# Nanobody replacements against a DUF5615 domain-containing protein

The target is a bacterial DUF5615 domain-containing protein: MPIKFLADEDFPKPLVTKIRDFGFSVKTIQQKNLQGSSDKTVANLALKEKRIILTFDKDFLKNQTEKLQAVIFNFPKTPTSEIIPLMENFLTALIKVKFKKGKVLKFSKNGLEEI

The starting nanobody binder, numbered sequentially rather than by an antibody scheme: EVQLLESGGGLVQPGGSLRLSCAASGFTISKYLMSWVRQAPGKGPEWVSGIIGPDAVTYYADSVKGRFTISRDNSKNTLYLQMNSLRAEDTAVYYCAKGGFGDKDYDGNVYRGQGTLVTVSS

Here is the predicted structure of the unmutated complex.
């Protein structure tokens, strides 16, 4: 039941590190040797390991399965260094929202929202 | 250096209560996910509860939700677990941890103490 993540290949490494520094489990596509894999392969891994997908790709998971969970980071033209300080707010908001299976959320400067 | 010292375990009857404490040193507990993890005899570790952030946002394993309450006192750098309505299946060594439940695939340092034994038995 602990919150766990799977970072897509476009998710910046410094954000993965920050999440891990807070004590959360994050796996990356590189650690699973899945670089360049289809969206279906990534989705199946997330479901198998009960991980929330993290991505910056706004078009990722438009047609998600009824069980998959994902968060899309929407920070256009924003340096990663400006996003890092927001990660605690992201994690605490995510805990509060009681994230339902089959949902996609968006995280931006406006906080965490349902799509 | 990170040190975590659990206390407050003991023998209790089913339906009883215990309060566990964890004194932390070497870091500021309010800056990290802090967790309770337990390990029953002959079983692997099980994450129980966590607390994070300045607003003390808490969350729980389904098996303990509604019965256990995690809290902290930042001025004493101390984590607590109030355990109510105890059941035989809650019998375990309870560990305070900096971070969450360990995962072979992530590089986080999960520090935990030596643990405190809770025995729930008639």
């Amino acid at each position: 039941m602990p919150i766990k993540f799977l970072a897509d290949e476009d998710f910046p490494k410094p954000l993965v590190t920050k999440i891990r520094d807070f004590g959360f489990s994050v796996k990356t596509i590189q650690q699973k040797n899945l670089q360049g894999s289809s969206d279906k392969t990534v989705a199946n891994l997330a479901l198998k390991e009960k991980r929330i997908i993290l991505t910056f790709d706004k078009d990722f998971l438009k047609n998600q399965t009824e069980k998959l969970q994902a968060v899309i980071f929407n920070f256009p033209k924003t340096p990663t260094s400006e996003i890092i300080p927001l990660m605690e707010n992201f994690l605490t908001a995510l805990i509060k929202v009681k994230f339902k299976k089959g949902k996609v959320l968006k995280f931006s400067k406006n906080g965490l929202e349902e799509i | 250096e990170v040190q975590l010292l659990e206390s407050g375990g003991g023998l209790v009857q089913p339906g009883g209560s215990l309060r566990l404490s964890c004194a932390a040193s070497g870091f500021t507990i309010s800056k990290y996910l802090m967790s309770w993890v337990r390990q029953a005899p002959g079983k692997g570790p099980e994450w129980v509860s966590g607390i994070i952030g300045p607003d003390a946002v808490t969350y729980y394993a389904d098996s303990v939700k509604g019965r256990f309450t995690i809290s902290r006192d930042n001025s004493k750098n101390t984590l607590y677990l109030q355990m109510n309505s105890l059941r035989a299946e809650d019998t375990a060594v309870y560990y305070c941890a900096k971070g969450g439940f360990g995962d072979k695939d992530y590089d986080g340092n999960v520090y935990r103490g030596q643990g405190t034994l809770v025995t729930v038995s008639s």

All structures here are modeled, and the effects on binding are estimates that no experiment has tested.

## Glycine 53 to histidine

What happens when histidine replaces Gly53 in the binder's CDR2 loop? Predicted binding is weaker than for the starting design, which remains the current lead. Gly53 only grazes target Glu88 and Thr92. The mutant cannot be placed confidently on the target, so its contacts are unknown, but a ring may be hard to accommodate here.

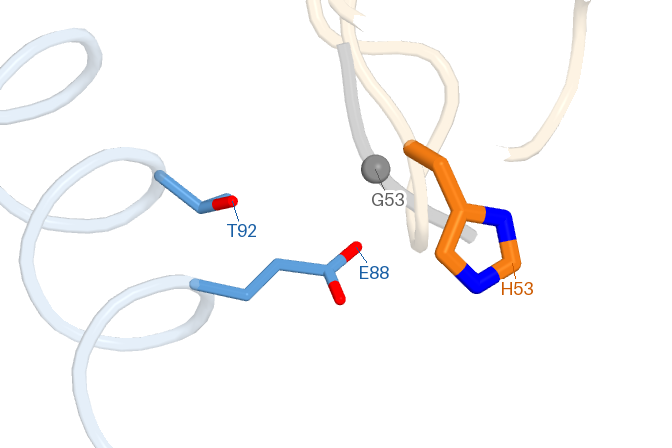
Glycine 53 to histidine, with the old residue in gray, the new one in orange, and target Glu88 and Thr92 in blue. These views use one predicted model apiece and draw its polar contacts as dashes; the text goes by what most predictions agree on, which may be fewer bonds.

## Glycine 53 to lysine

How does lysine fare at the same binder position? It makes predicted binding much weaker. A positive side chain could in principle pair with target Glu88, which glycine only brushes, but no reliable arrangement emerges. A nearby opposite charge does not guarantee a salt bridge.

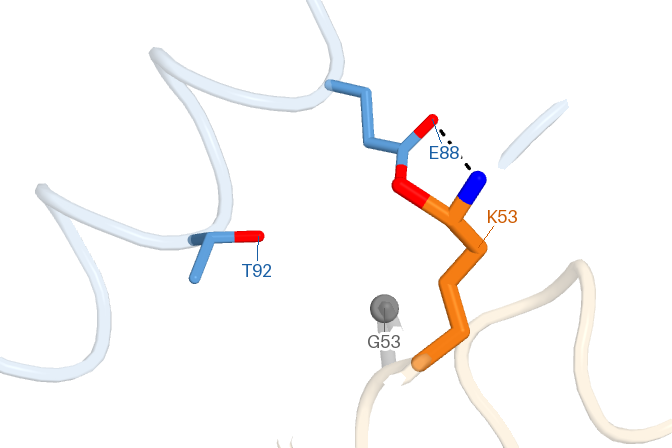
Glycine 53 to lysine, beside target Glu88 and Thr92.

## Glycine 99 to asparagine

What does asparagine do in place of Gly99 in the binder's CDR3? This mutant is predicted to bind more weakly. Gly99 makes marginal contact with target Gly23, and the mutant's placement is uncertain. The loop may need glycine's small size or its freedom to bend.

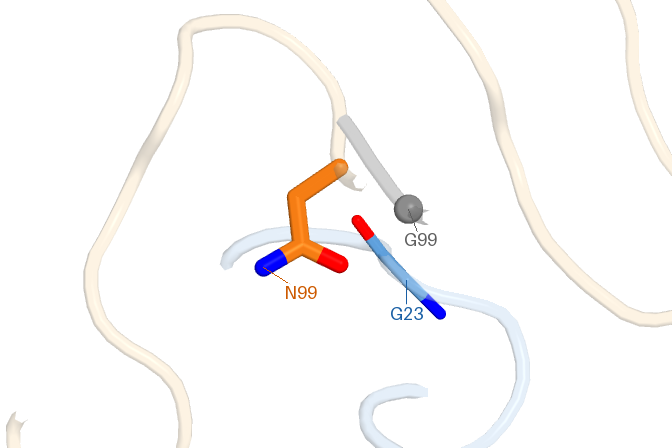
Glycine 99 to asparagine, with target Gly23.

## Glycine 53 to glutamate

How does a negative charge, glutamate, compare with binder Gly53? Predicted binding is far weaker, and glycine's light contacts with target Glu88 and Thr92 give way to an uncertain complex. Repulsion from Glu88 could contribute, but lysine also does badly, so charge alone is an unlikely explanation.

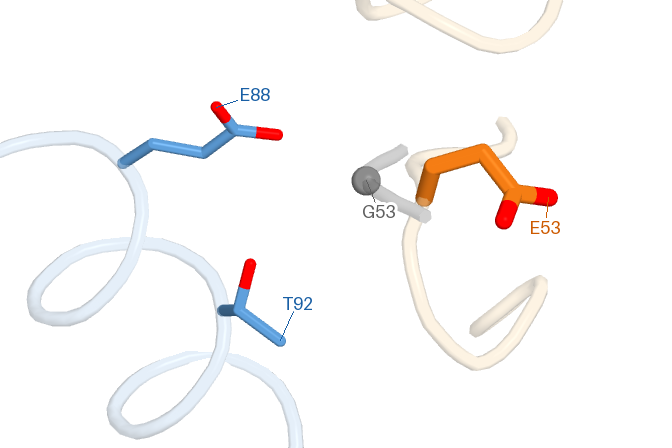
Glycine 53 to glutamate, near target Glu88 and Thr92.

## Tyrosine 32 to aspartate

What follows when Tyr32 in the binder's CDR1 becomes aspartate? The prediction is weaker binding. Tyr32 lies at the edge of contact with target Asp21 and Phe22, while the mutant has no dependable placement. Putting an acid near Asp21 may be unfavorable, or the lost ring may help shape the loop.

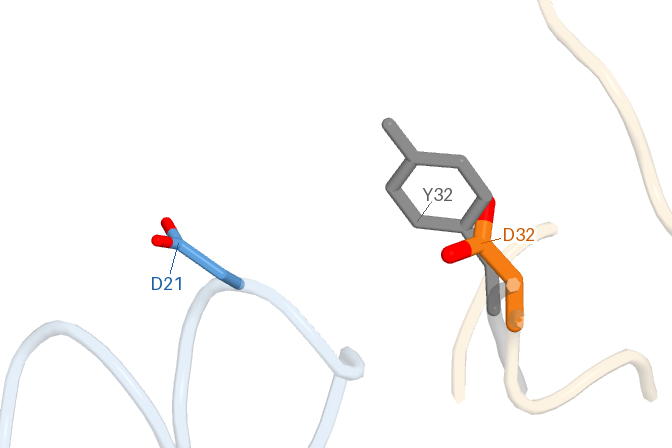
Tyrosine 32 to aspartate, with target Asp21.

## Aspartate 105 to tryptophan

What is the effect of tryptophan at binder Asp105, in CDR3? Predicted binding weakens. Asp105 rests against target Lys27 and forms salt bridges with target Lys27 and Lys32, although the like-charged Glu49 is close. Tryptophan's contacts cannot be established, but giving up the salt bridges plausibly costs more than relieving that repulsion gains.

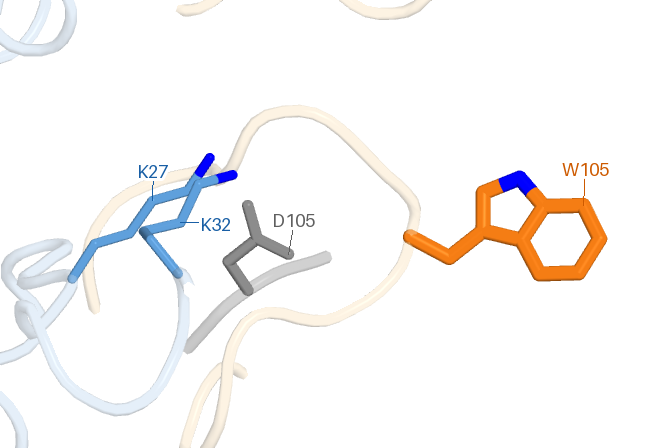
Aspartate 105 to tryptophan, laid onto the earlier design's pose, with target Lys27 and Lys32.

## Aspartate 103 to serine

Does it matter if the binder's nearby Asp103 becomes serine? Predicted binding is about the same, and the current lead is kept. Asp103 forms a hydrogen bond to target Ser25 and a salt bridge with target Arg51, whereas serine holds no consistent contact. These interactions appear to add little, perhaps because water satisfies the same groups nearly as well.

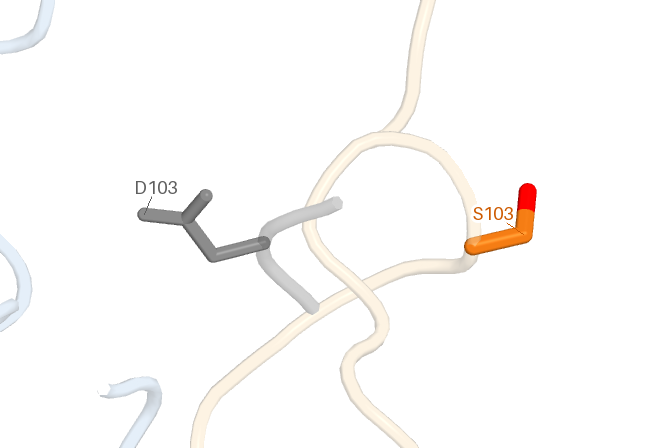
Aspartate 103 to serine, with the old binder laid onto the new pose.

## Glycine 53 to alanine

What does a single methyl group do, as binder Gly53 becomes alanine? Predicted binding is much weaker. The mutant yields no trustworthy complex, and glycine's faint contacts with target Glu88 and Thr92 do not explain so large a loss. This sensitivity suggests very little room, or a backbone shape that favors glycine.

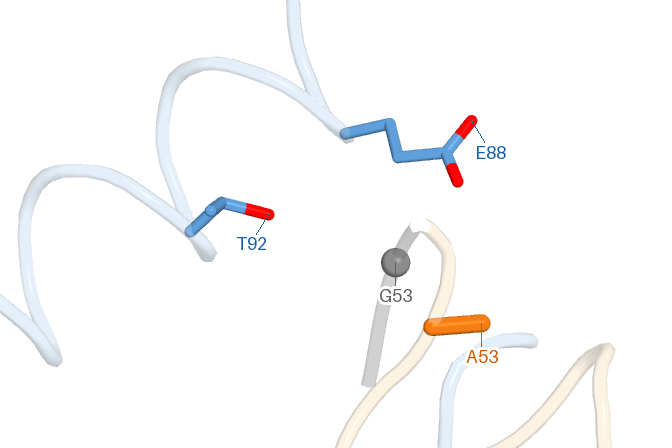
Glycine 53 to alanine, alongside target Glu88 and Thr92.

## Glycine 99 to serine

How does the binder respond to a small polar residue, serine, in place of Gly99? Its predicted binding is weaker. Whether the slight contact with target Gly23 survives is unclear, because the modeled complex is unreliable. Serine is smaller than asparagine, so even a modest side chain may disturb this part of CDR3.

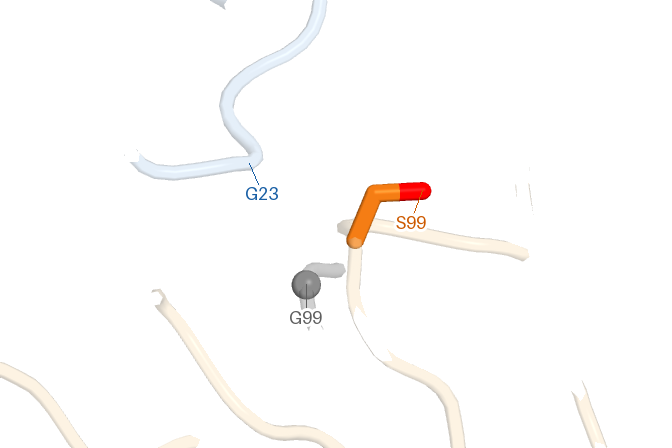
Glycine 99 to serine, near target Gly23.

## Glycine 99 to leucine

What if binder Gly99 becomes a hydrophobic leucine? Binding is predicted to be far weaker. Glycine just reaches target Gly23, and no contacts can be assigned to leucine with confidence. Its branched bulk may crowd the loop or the target more severely than serine or asparagine does.

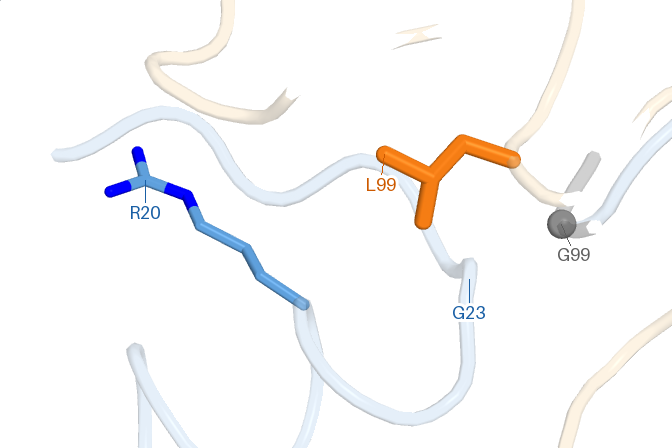
Glycine 99 to leucine, with target Arg20 and Gly23.

## Valine 57 to lysine

How does lysine compare with Val57 in the binder's CDR2? It gives much weaker predicted binding. Valine nestles against the target's helical residues Thr92, Ile95 and Lys96, while the mutant finds no convincing fit. Lysine probably sacrifices compact nonpolar packing and brings a positive charge toward Lys96.

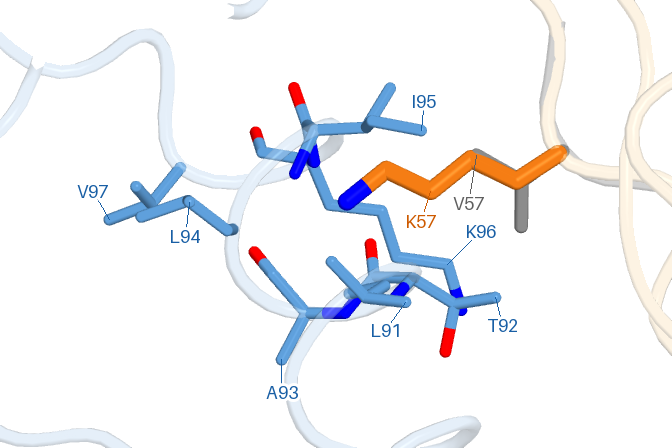
Valine 57 to lysine, laid onto the earlier design's pose, with target residues including Thr92, Ile95 and Lys96.

## Valine 57 to tryptophan

What about a larger nonpolar residue, tryptophan, at binder Val57? Predicted binding is weaker. No well-defined contacts replace valine's packing against target Thr92, Ile95 and Lys96. The loss is smaller than with lysine, suggesting that this surface prefers nonpolar side chains but limits their size.

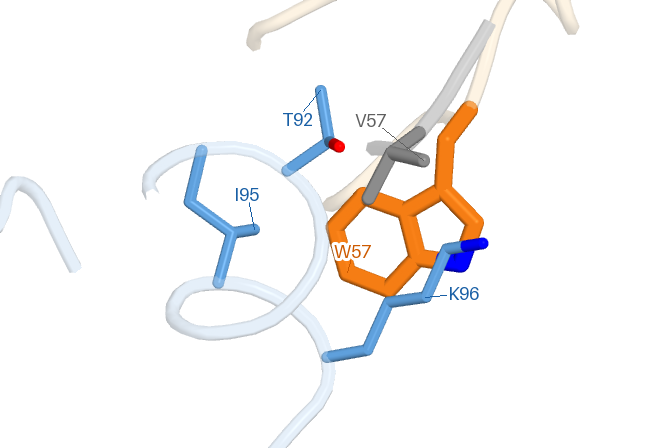
Valine 57 to tryptophan, beside target Thr92, Ile95 and Lys96.

## Leucine 33 to lysine

What happens when Leu33 in the binder's CDR1 becomes lysine? Weaker binding is predicted. Leu33 lies against target Phe24, and its backbone forms a hydrogen bond with the backbone of target Phe22. The mutant's placement is unresolved, but a charged tip probably suits this aromatic patch less well than leucine does.

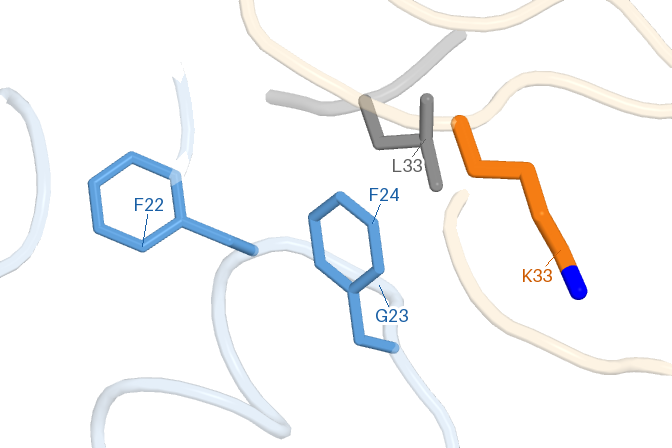
Leucine 33 to lysine, with target Phe22, Gly23 and Phe24.

## Lysine 31 to arginine

What comes of exchanging Lys31 in the binder's CDR1 for arginine? Predicted binding is essentially unchanged, so the replacement is not carried forward. Both residues only skim target Phe22. Elsewhere, binder Asp103 gains a salt bridge with target Lys4, and binder Asp107 with target Arg20, which shows that extra modeled contacts need not bring a net benefit.

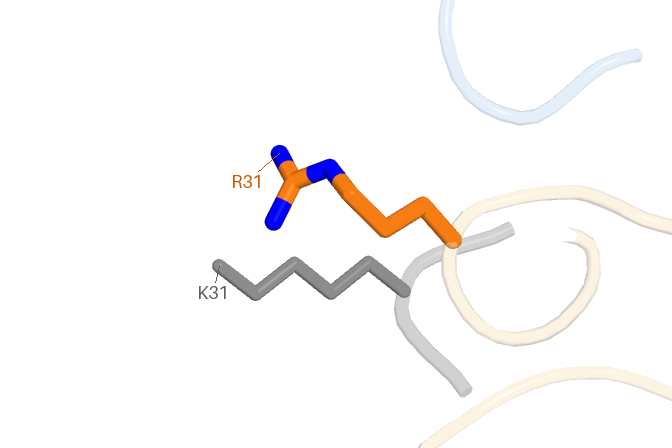
Lysine 31 to arginine on the binder, in close-up.

## Leucine 33 to phenylalanine

How does an aromatic residue, phenylalanine, do at binder Leu33? Predicted binding becomes far weaker. Neither leucine's packing against target Phe24 nor its backbone bond to target Phe22 can be confirmed in the poorly defined complex. Aromatic rings can stack, but here a rigid ring may push the two backbones apart.

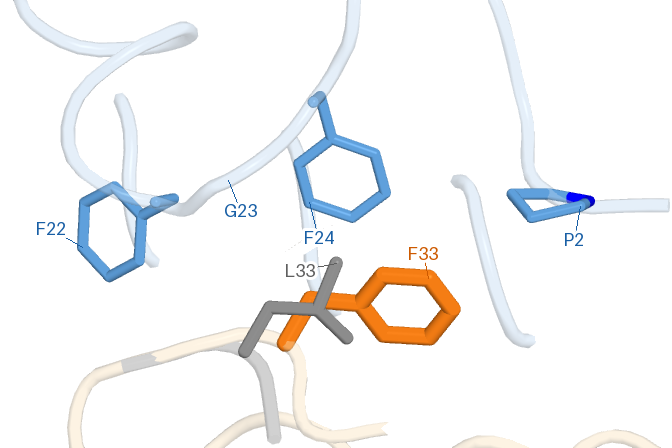
Leucine 33 to phenylalanine, with target Pro2, Phe22, Gly23 and Phe24.

## Leucine 33 to aspartate

What does a short acid, aspartate, do in place of binder Leu33? The result is much weaker predicted binding, with no reliable structure for the complex. Aspartate lacks the nonpolar surface that leucine offers target Phe24, and burying its charge beside the backbone bond to target Phe22 would probably be costly.

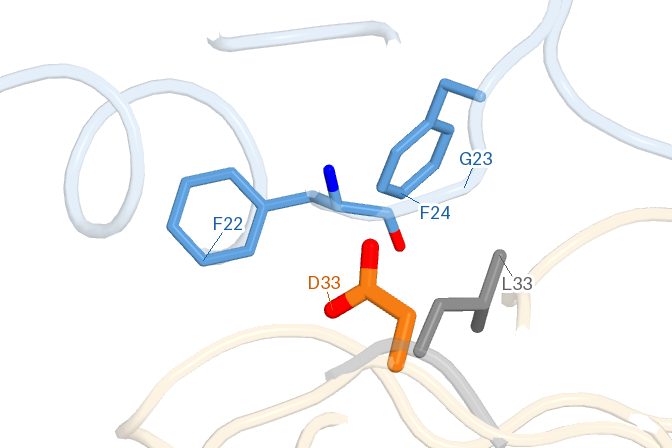
Leucine 33 to aspartate, laid onto the earlier design's pose, with target Phe22, Gly23 and Phe24.

## Glycine 53 to serine

How does serine perform at binder Gly53? Predicted binding is weaker than for the current lead, still the starting design. Glycine lightly touches target Glu88 and Thr92, and serine's contacts are uncertain. The losses here do not follow size, since alanine does worse than serine or histidine, so a need for glycine's backbone flexibility is a plausible common cause.

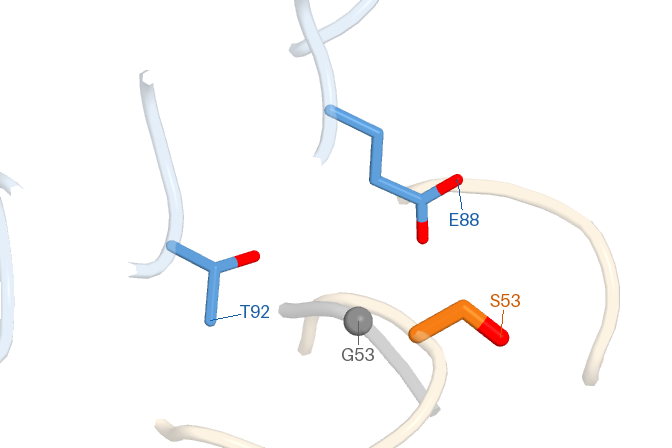
Glycine 53 to serine, near target Glu88 and Thr92.

## Proline 54 to lysine

What happens when the next CDR2 residue, binder Pro54, becomes lysine? Predicted binding is stronger, and this mutant becomes the current lead. Proline scarcely meets target Glu88, whereas Lys54 forms a hydrogen bond to it through its own backbone. Proline has no backbone NH to donate, so supplying one may explain the gain. The positive charge could also suit Glu88, although no salt bridge appears.

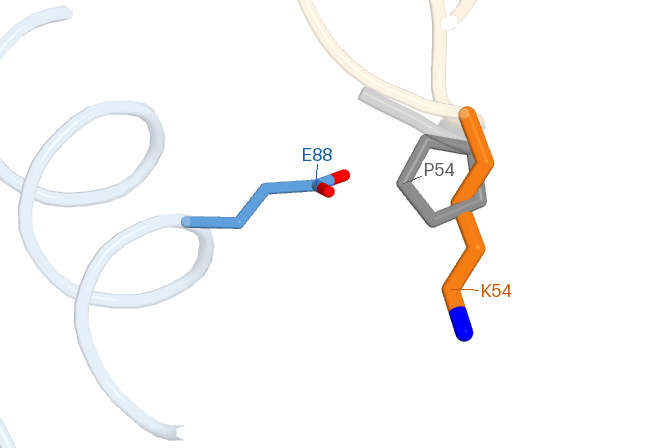
Proline 54 to lysine, with target Glu88.

## Glycine 100 to glutamine

With Lys54 in place, what does glutamine do at Gly100 in the binder's CDR3? It strengthens predicted binding, and the replacement joins the current lead. Gln100 keeps glycine's hydrogen bond between its backbone and that of target Gly23. It also lies against target Pro2 and forms a hydrogen bond to the backbone of target Ile3, additions that probably account for the gain.

Farther along the loop, binder Asp105 gains a salt bridge with target Lys4 and a backbone hydrogen bond to target Arg51, while binder Asp103 loses its salt bridge with Arg51. This rearrangement may contribute too.

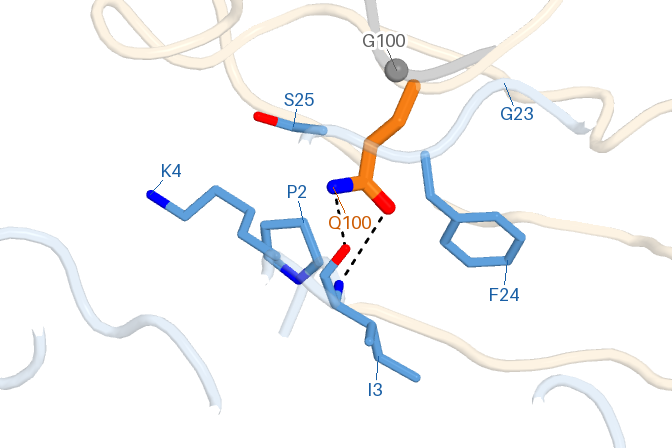
Glycine 100 to glutamine, with target Pro2, Ile3, Lys4, Gly23, Phe24 and Ser25.

## The design with Lys54 and Gln100

The best design overall combines proline 54 to lysine with glycine 100 to glutamine. Its predicted binding is much stronger than that of the starting nanobody, and its interface is modeled with confidence.

Its sequence is: EVQLLESGGGLVQPGGSLRLSCAASGFTISKYLMSWVRQAPGKGPEWVSGIIGKDAVTYYADSVKGRFTISRDNSKNTLYLQMNSLRAEDTAVYYCAKGQFGDKDYDGNVYRGQGTLVTVSS

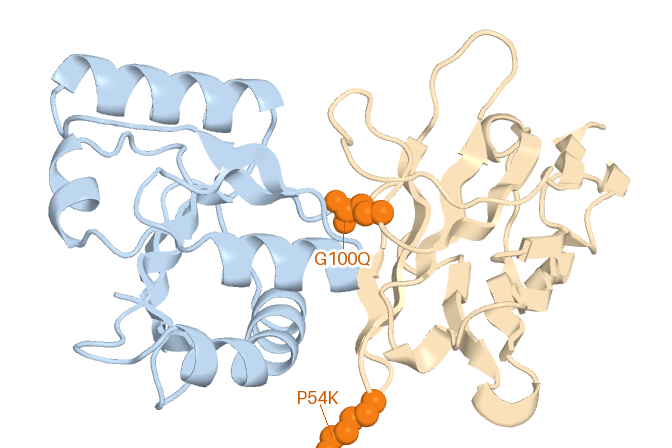
The whole final complex, with the target in pale blue, the binder in pale orange and the replaced side chains as orange spheres.

## What this target wants from a binder

The predictions favor well-fitted nonpolar side chains across the interface. Binder Leu33 and Ile52 cover the patch formed by target Phe22 and Phe24, and binder Val57 meets the target helix at Thr92, Ile95 and Lys96. Binder Trp47 and Tyr59 lie against the target's N-terminal residues, where binder Tyr60 adds a backbone hydrogen bond with target Met1. Only Leu33 and Val57 are varied among these, and both disfavor the charged and aromatic replacements tried.

Around this packing, the predictions favor added hydrogen bonds that preserve existing contacts. Binder position 54 appears to benefit from a backbone donor to target Glu88, with lysine the only replacement tried. Position 100 suits glutamine, a polar side chain long enough to reach the backbone of target Ile3. Binder Asp105 is worth keeping as an acid near the target's basic residues, whereas Asp103 and Lys31 tolerate the replacements tried in the starting design.

The predictions also favor leaving binder Gly53, Gly99 and Tyr32 alone. Each makes little contact with the target, yet every replacement tried at these positions weakens predicted binding, so sparse contact should not be read as freedom to change a residue.